The target is a proline dehydrogenase family protein from Escherichia coli.

Target sequence: PGPRPSISIKLSALHPRYEVAQRERVLSELFANVLELAVRARKLNVGITIDAEEADRLELSLELYEKLMRDPAIAGWGEFGLDIQAYSKRCLPVLVWLTLLGRELGARIPLRLVKG

Starting nanobody binder, numbered sequentially: QVQLVESGGGLVQAGDSLRLSCAASGRTSSIRIMAWFRQAPGKEREFVAAILTSSDSTYYADSVRGRFTISKDNAKNTVNLRMNSLKSEDTAIYYCAAFDLYGVGGGDLTIGDIYWGQGTQVTVSS

Backbone model:
Amino acid sequence: PGPRPSISIKLSALHPRYEVAQRERVLSELFANVLELAVRARKLNVGITIDAEEADRLELSLELYEKLMRDPAIAGWGEFGLDIQAYSKRCLPVLVWLTLLGRELGARIPLRLVKG
Amino acid sequence: QVQLVESGGGLVQAGDSLRLSCAASGRTSSIRIMAWFRQAPGKEREFVAAILTSSDSTYYADSVRGRFTISKDNAKNTVNLRMNSLKSEDTAIYYCAAFDLYGVGGGDLTIGDIYWGQGTQVTVSS
């Protein structure tokens, strides 16, 4: 009974060098860290929402999110979502992209629109 | 259930302008994004432009930025696409799309369905 609990994760808190210039390294290492947390959260029935960072890190965050959504451990879960900055000029294209992704995967994508 | 009806397509010459309209009806309260996509023969459907229903925020594909303008008329539940400086590459069936994002409690949202119109043909001759 009541709302399902969830937590929001800032990717920079999980990887000390979360920078666009180190894309391959960041994706490999951060993917493992987030996947481990997500598997634990799924077992505890606690949702996770990734903070899709602003500006320079947005594309990397979305690439990571898609890779995780396609992983068998996350697929079909429905409680792995994304926080989006509501007043970012990139909010609209991200929402379009997420909707297309969710339809492709047949997946529920929880969203939080946050103010900045 | 949301129904979308496009209008305004036709045959024009390169350099001309054309205005497409999309009328939305039905259960539109959770529709947060209206968009235009297009599909040329032999190609996949591609994004053209989008607008948030709650603001004037817009987004355009690189191929049309500066030439096309998406706008909305909330009183008439319509979205428009003004297409200037048309090129033969713009020839396609243009589809209106409505993106459903709905609340699930506690202020959170989730991705819903995409509703599509039947499409309207735009043909640009050289």

Every structure and binding outcome described here is computed rather than measured.

## Step 1

T110I/I111N alters the binder's CDR3, where Thr110 hydrogen-bonds to the backbone of target Ile109. Binder Ile111 pairs with that backbone and contacts target Leu98, Thr99, Ile109 and Leu111. Computationally, the variant binds far worse than the parent sequence, the best design so far. No reliable pose emerges, perhaps because asparagine suits this largely hydrophobic patch poorly.

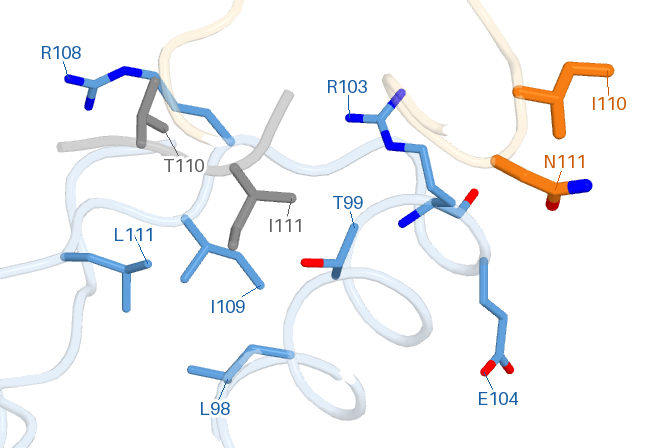
T110I/I111N overlaid on the parent pose near target Leu98 and Ile109, with old side chains gray, new ones orange and target residues blue. Each close-up shows one of several predicted models, with close polar atoms joined by dashes; some don't hold up in repeat predictions, and the text doesn't count them.

## Step 2

A50L/V104Y changes binder Ala50, which touches target Leu92 from CDR2, and Val104, a CDR3 residue without steady target contact. The binder is now predicted to engage much less readily. Its placement is uncertain, and leucine may crowd a space that fits alanine.

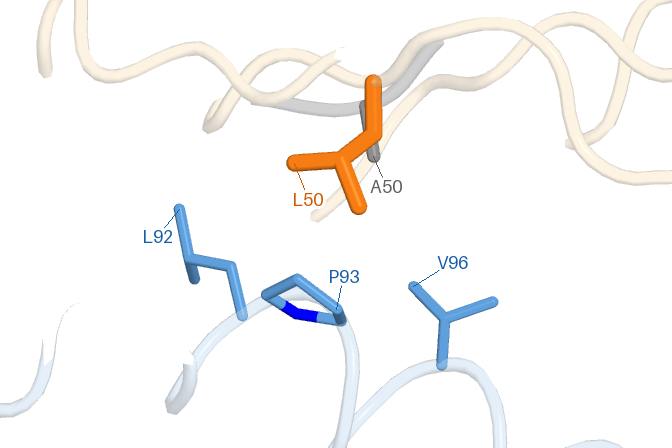
A50L beside target Leu92, Pro93 and Val96.

## Step 3

I111R/I114Y replaces binder Ile111 and Ile114, the latter lying against target Thr99, Leu100 and Arg103 from CDR3. Here the mutations sharply lower predicted binding. The complex is poorly defined, possibly because larger, more polar residues fit badly along this helix.

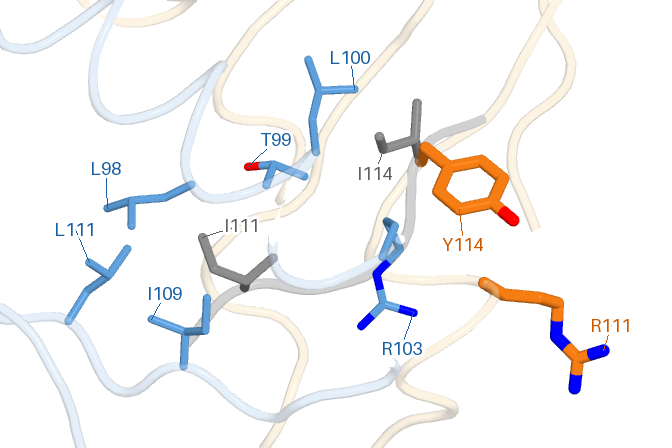
I111R/I114Y overlaid on the parent pose near target Thr99, Leu100 and Arg103.

## Step 4

Y59M/I114S pairs another mutation of binder Ile114 with one at CDR2 Tyr59, which covers target Leu92 and Pro93. The computed binding compares very unfavorably with the parent sequence. No dependable arrangement is found; losing the flat ring and an aliphatic side chain could weaken both contact patches.

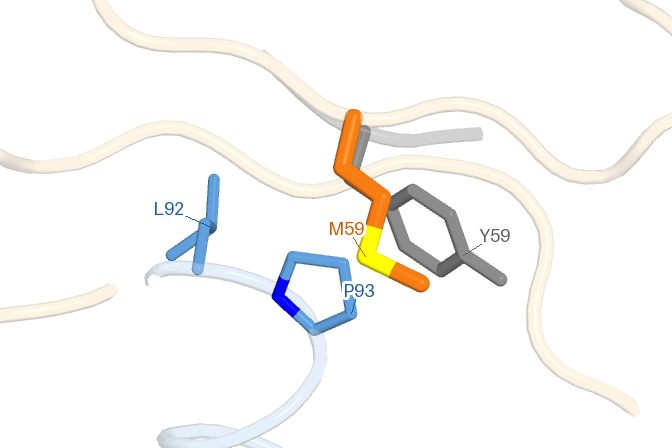
Y59M beside target Leu92 and Pro93.

## Step 5

I33L/I111L changes two binder isoleucines: Ile111 by target Leu98 and Ile109, and CDR1 Ile33 against target Leu92, Leu95 and Val96. The binder is predicted to associate far less readily and has no settled pose. Leucine keeps the size and hydrophobicity but moves the branch point, suggesting that shape matters at one or both sites.

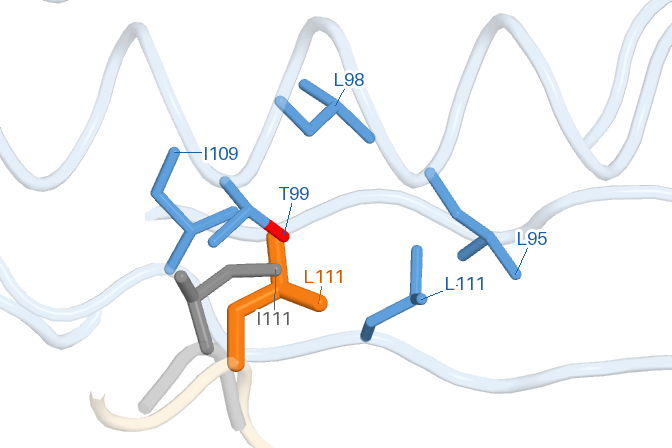
I111L among target Leu98, Thr99, Ile109 and Leu111.

## Step 6

I33L/I111W revisits the same two hydrophobic binder contacts. These mutations greatly reduce modelled binding. The docking is unreliable; tryptophan may be too bulky, although the repeated I33L could also be responsible.

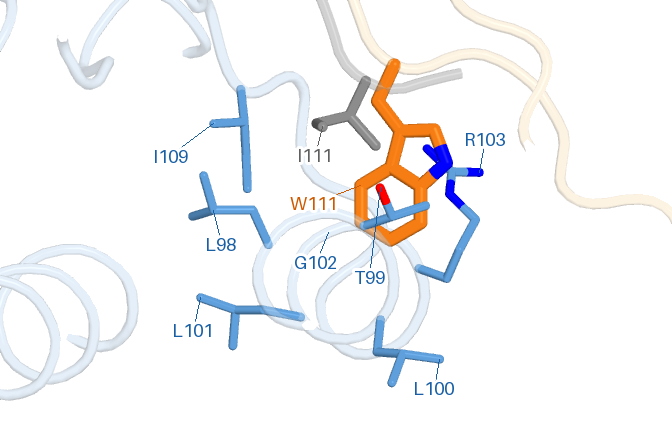
I111W overlaid on the parent pose near target Leu98, Thr99 and Ile109.

## Step 7

D113A/I114F changes binder Asp113, which forms a salt bridge with target Arg103, and Ile114, which touches the same arginine. Computationally, this variant falls far behind the parent sequence. Its position is unresolved. Alanine cannot supply the charge pair, and phenylalanine may fit the helix less well than isoleucine.

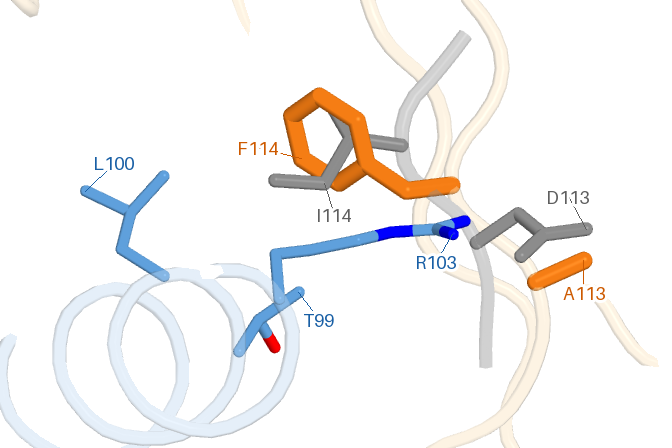
D113A/I114F near target Thr99, Leu100 and Arg103.

## Step 8

L109V/G112P alters CDR3, where binder Leu109 pairs with the backbone of target Leu111 and contacts target Leu113. Binder Gly112 only grazes target Thr99 and Arg103. Predicted association becomes much weaker, without a trustworthy pose. Valine has less reach, and proline may forbid a bend that glycine allows.

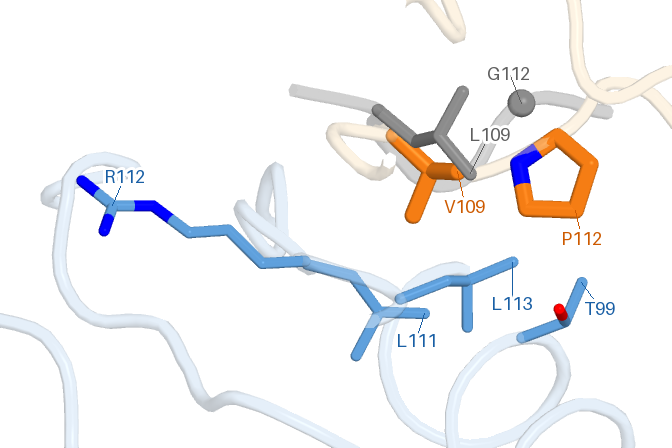
L109V/G112P near target Thr99, Leu111 and Leu113.

## Step 9

Y59M/F99D removes two binder rings: Tyr59 over target Leu92 and Pro93, and CDR3 Phe99 against target Val96 and Thr99. Here modelled binding drops steeply. No clear binding mode remains, and burying aspartate against a mostly nonpolar surface would plausibly be costly.

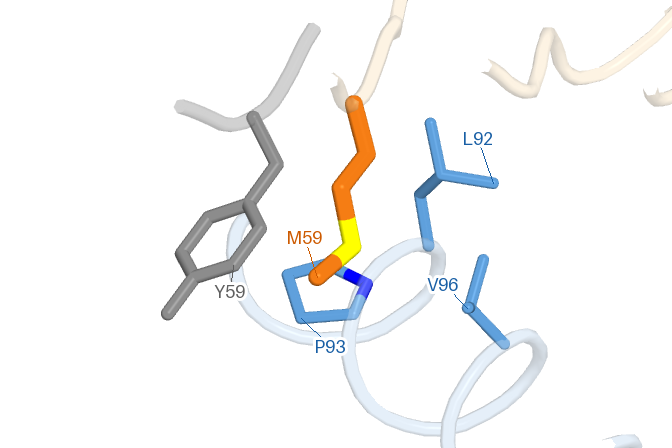
Y59M near target Leu92, Pro93 and Val96.

## Step 10

I33M/L52E changes binder Ile33 and CDR2 Leu52, both touching target Leu92. The variant's computed binding is far poorer than that of the parent sequence. Its orientation is uncertain; flexible methionine and charged glutamate may enclose the target leucine poorly.

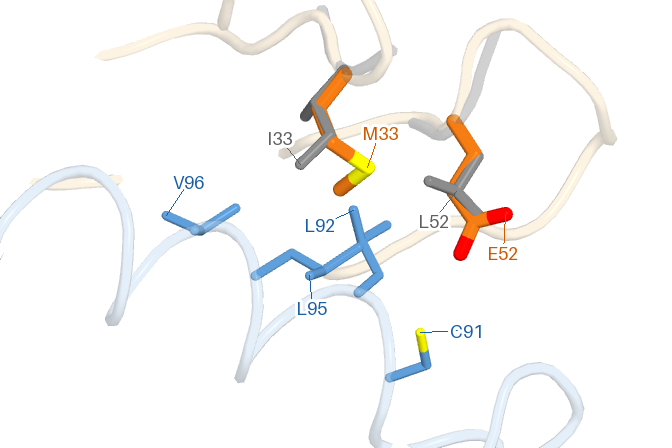
I33M/L52E overlaid on the parent pose near target Leu92, Leu95 and Val96.

## Step 11

S57R/I111T changes CDR2 Ser57, which just brushes target Leu92, and binder Ile111 beside target Ile109. The binder is now predicted to engage far more readily, and this variant becomes the parent sequence.

Binder Arg57 reaches the backbone of target Ser88 with a hydrogen bond. Binder Thr111 loses target Leu98 but keeps the other contacts and backbone pairing, adding a hydrogen bond to the backbone of target Ile109. Threonine, like isoleucine and unlike the other replacements tried, branches at the beta carbon, which may preserve the strand-like fit while supplying a hydroxyl. Either mutation, or both, could underlie the gain.

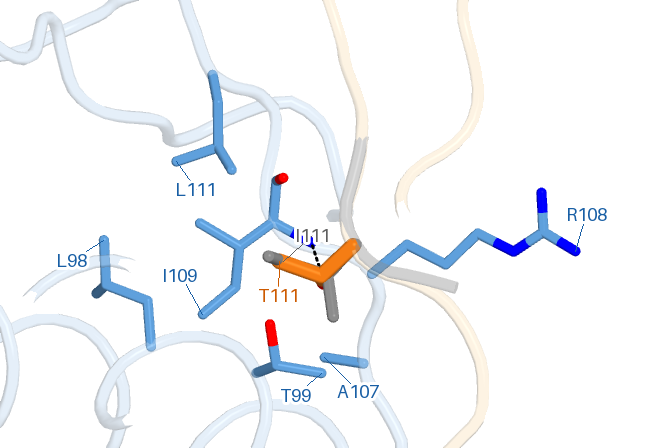
I111T near target Leu98, Thr99, Ile109 and Leu111.

## Step 12

Y59L/L109P replaces binder Tyr59, over target Leu92 and Pro93, and binder Leu109, paired with target Leu111. The mutations markedly lower predicted binding and leave the pose in doubt. Proline lacks the amide hydrogen used in strand pairing, and leucine may not reproduce the tyrosine's flat contact.

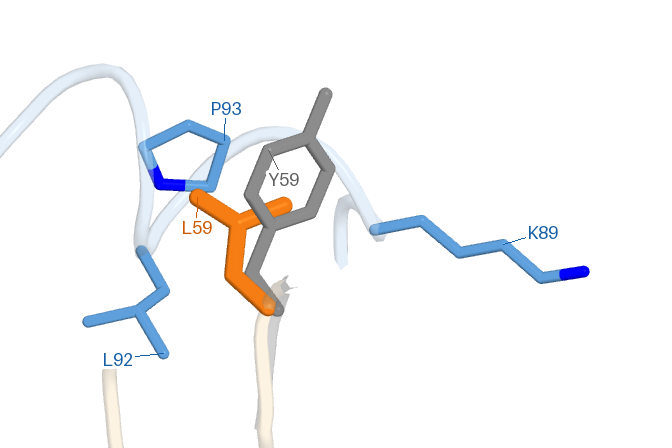
Y59L overlaid on the parent pose near target Lys89, Leu92 and Pro93.

## Step 13

I33L/Y59F makes conservative changes at two binder residues touching target Leu92. Computationally, the variant binds far worse than the parent sequence, with no convincing placement. The known contacts do not explain so large a loss. Isoleucine's shape or tyrosine's hydroxyl may matter, but neither is tested alone.

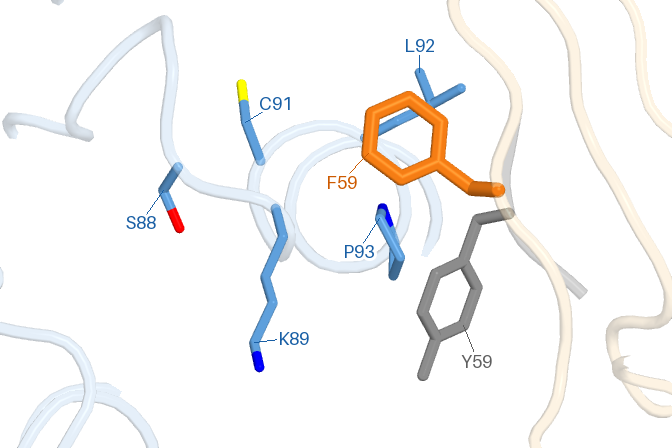
Y59F near target Lys89, Leu92 and Pro93.

## Step 14

L109Y/T110R changes binder Leu109 and Thr110, which hydrogen-bond to the backbones of target Leu111 and Ile109, respectively. The binder is predicted to associate more readily, and this variant becomes the parent sequence.

Binder Tyr109 keeps the backbone pairing and lies against target Leu111 as well as Leu113. Binder Arg110 trades threonine's bond for hydrogen bonds to the backbones of target Gly78 and Arg108, a salt bridge with target Glu79, and contact with target Arg108 and Pro110. Elsewhere, binder Leu101 meets target Leu95, and binder Thr111 exchanges target Leu111 for Leu98. Broader hydrophobic cover and the new charge pair may both contribute.

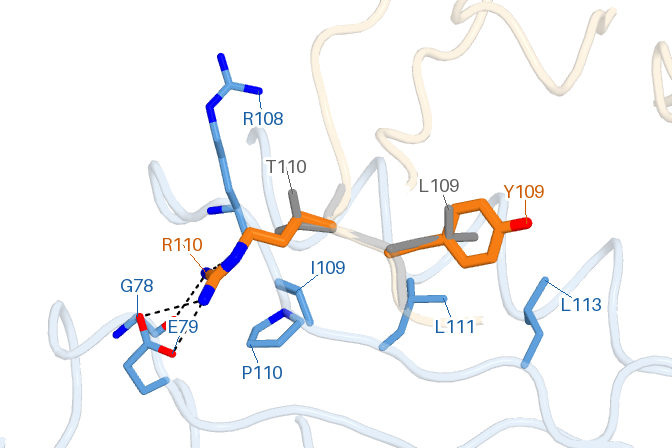
L109Y/T110R near target Glu79, Arg108, Pro110, Leu111 and Leu113.

## Step 15

F99K/D108W changes binder Phe99, now against target Val96, Thr99 and Leu100, and CDR3 Asp108, salt-bridged to target Arg112. Here predicted binding falls sharply. The complex is ill-defined, plausibly because a charge enters a hydrophobic patch while another leaves its partner.

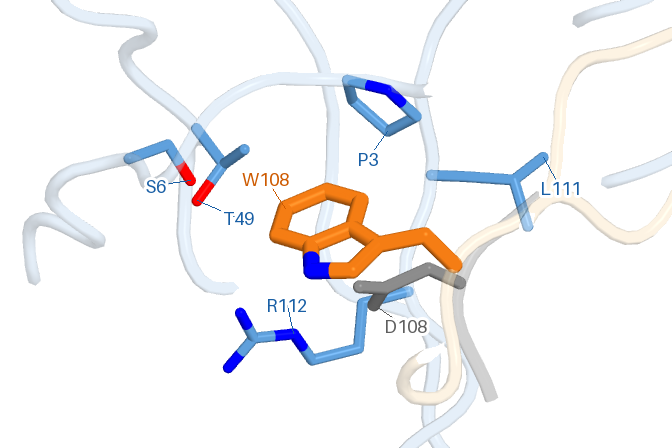
D108W near target Leu111 and Arg112.

## Step 16

L52Y/T111Y replaces binder Leu52, against target Leu92, and binder Thr111, which contacts target Leu98 and Thr99 and bonds to target Ile109. The modelled binding compares very poorly with the parent sequence. No stable placement is predicted; the rings may crowd sites suited to smaller, branched residues.

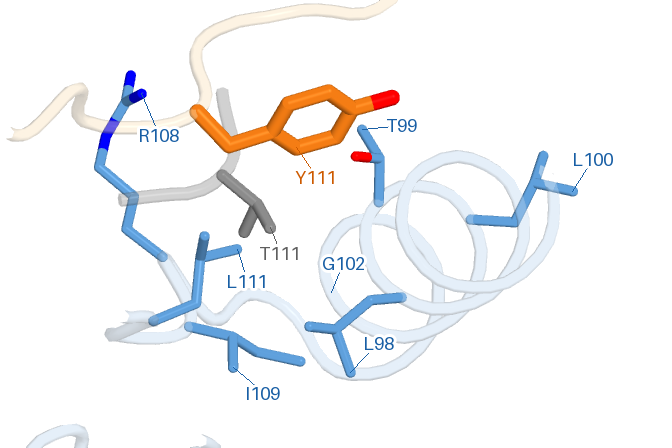
T111Y overlaid on the parent pose near target Leu98, Thr99 and Ile109.

## Step 17

Y109A/D113P changes binder Tyr109, covering target Leu111 and Leu113, and binder Asp113, paired with target Arg103. The binder is predicted to engage much less readily.

Binder Ala109 keeps only the backbone pairing, and Pro113 makes no steady contact. The salt bridge from binder Asp108 to target Arg112 also disappears, although binder Arg110 gains contact with target Ile109. Backbone pairing apparently cannot make up for the lost hydrophobic cover and two salt bridges.

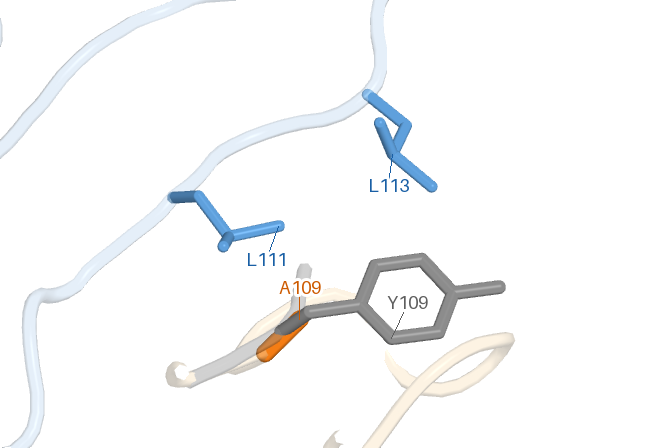
Y109A beside target Leu111 and Leu113.

## Step 18

I33W/Y109L changes binder Ile33, against target Leu92, Leu95 and Val96, and binder Tyr109, over target Leu111 and Leu113. These mutations greatly lower computed binding.

Binder Leu109 retains the tyrosine's partners, but Trp33 loses target Val96. Binder Leu52 leaves target Leu92, framework Phe37 shifts from target Leu100 to Val96, and binder Arg57 moves from target Ser88 to Tyr87. This rearrangement suggests that tryptophan displaces the binder along the helix, though its effect is not isolated.

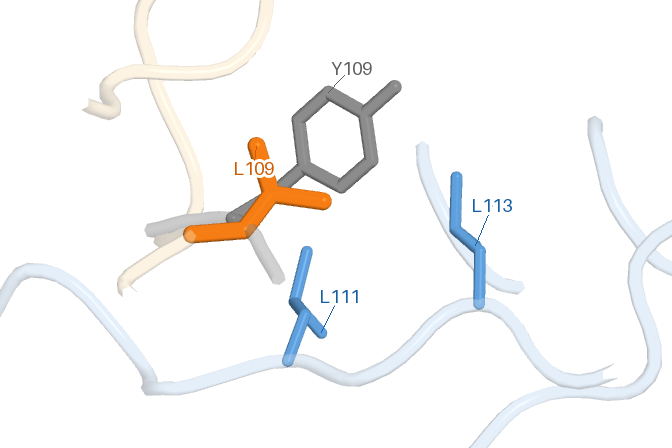
Y109L beside target Leu111 and Leu113.

## Final design

The best design comes from step 14 and carries S57R/L109Y/T110R/I111T. It has a confidently modelled interface and is predicted to bind far better than the starting nanobody.

Final sequence: QVQLVESGGGLVQAGDSLRLSCAASGRTSSIRIMAWFRQAPGKEREFVAAILTSSDRTYYADSVRGRFTISKDNAKNTVNLRMNSLKSEDTAIYYCAAFDLYGVGGGDYRTGDIYWGQGTQVTVSS

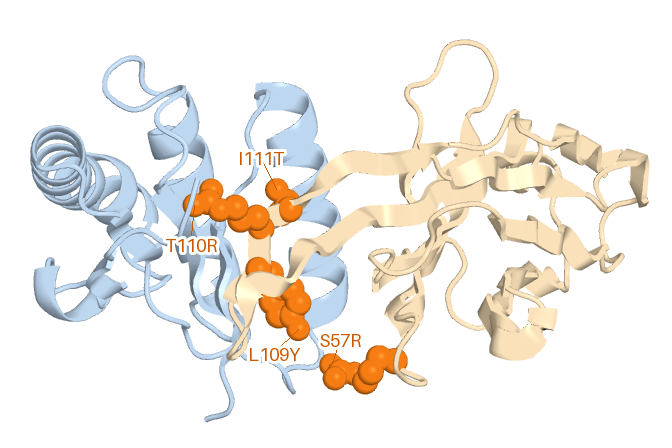
The final complex, with the target pale blue, the binder pale orange and side chains differing from the start as orange spheres.

The predictions favor close hydrophobic cover of the target helix from Leu92 to Leu100, supplied by binder Ile33, Phe37, Phe47, Ala50, Leu52, Tyr59, Phe99, Leu101 and Ile114. They also favor CDR3 backbone pairing with target Ile109, Leu111 and Leu113, with a large side chain such as tyrosine at binder position 109 and a compact, beta-branched one such as threonine at 111.

Around this core, the preferred charges are binder Asp108 opposite target Arg112, binder Asp113 opposite target Arg103, and binder Arg110 opposite target Glu79. Binder Arg57 reaches the backbones of target Ala86 and Ser88.

The models argue against charges in the hydrophobic core, added bulk at binder positions 33, 50, 52, 111 and 114, proline at 109, 112 or 113, and even conservative replacement of binder Ile33 or Tyr59. Because every step combines two mutations, these preferences for single positions remain inferences.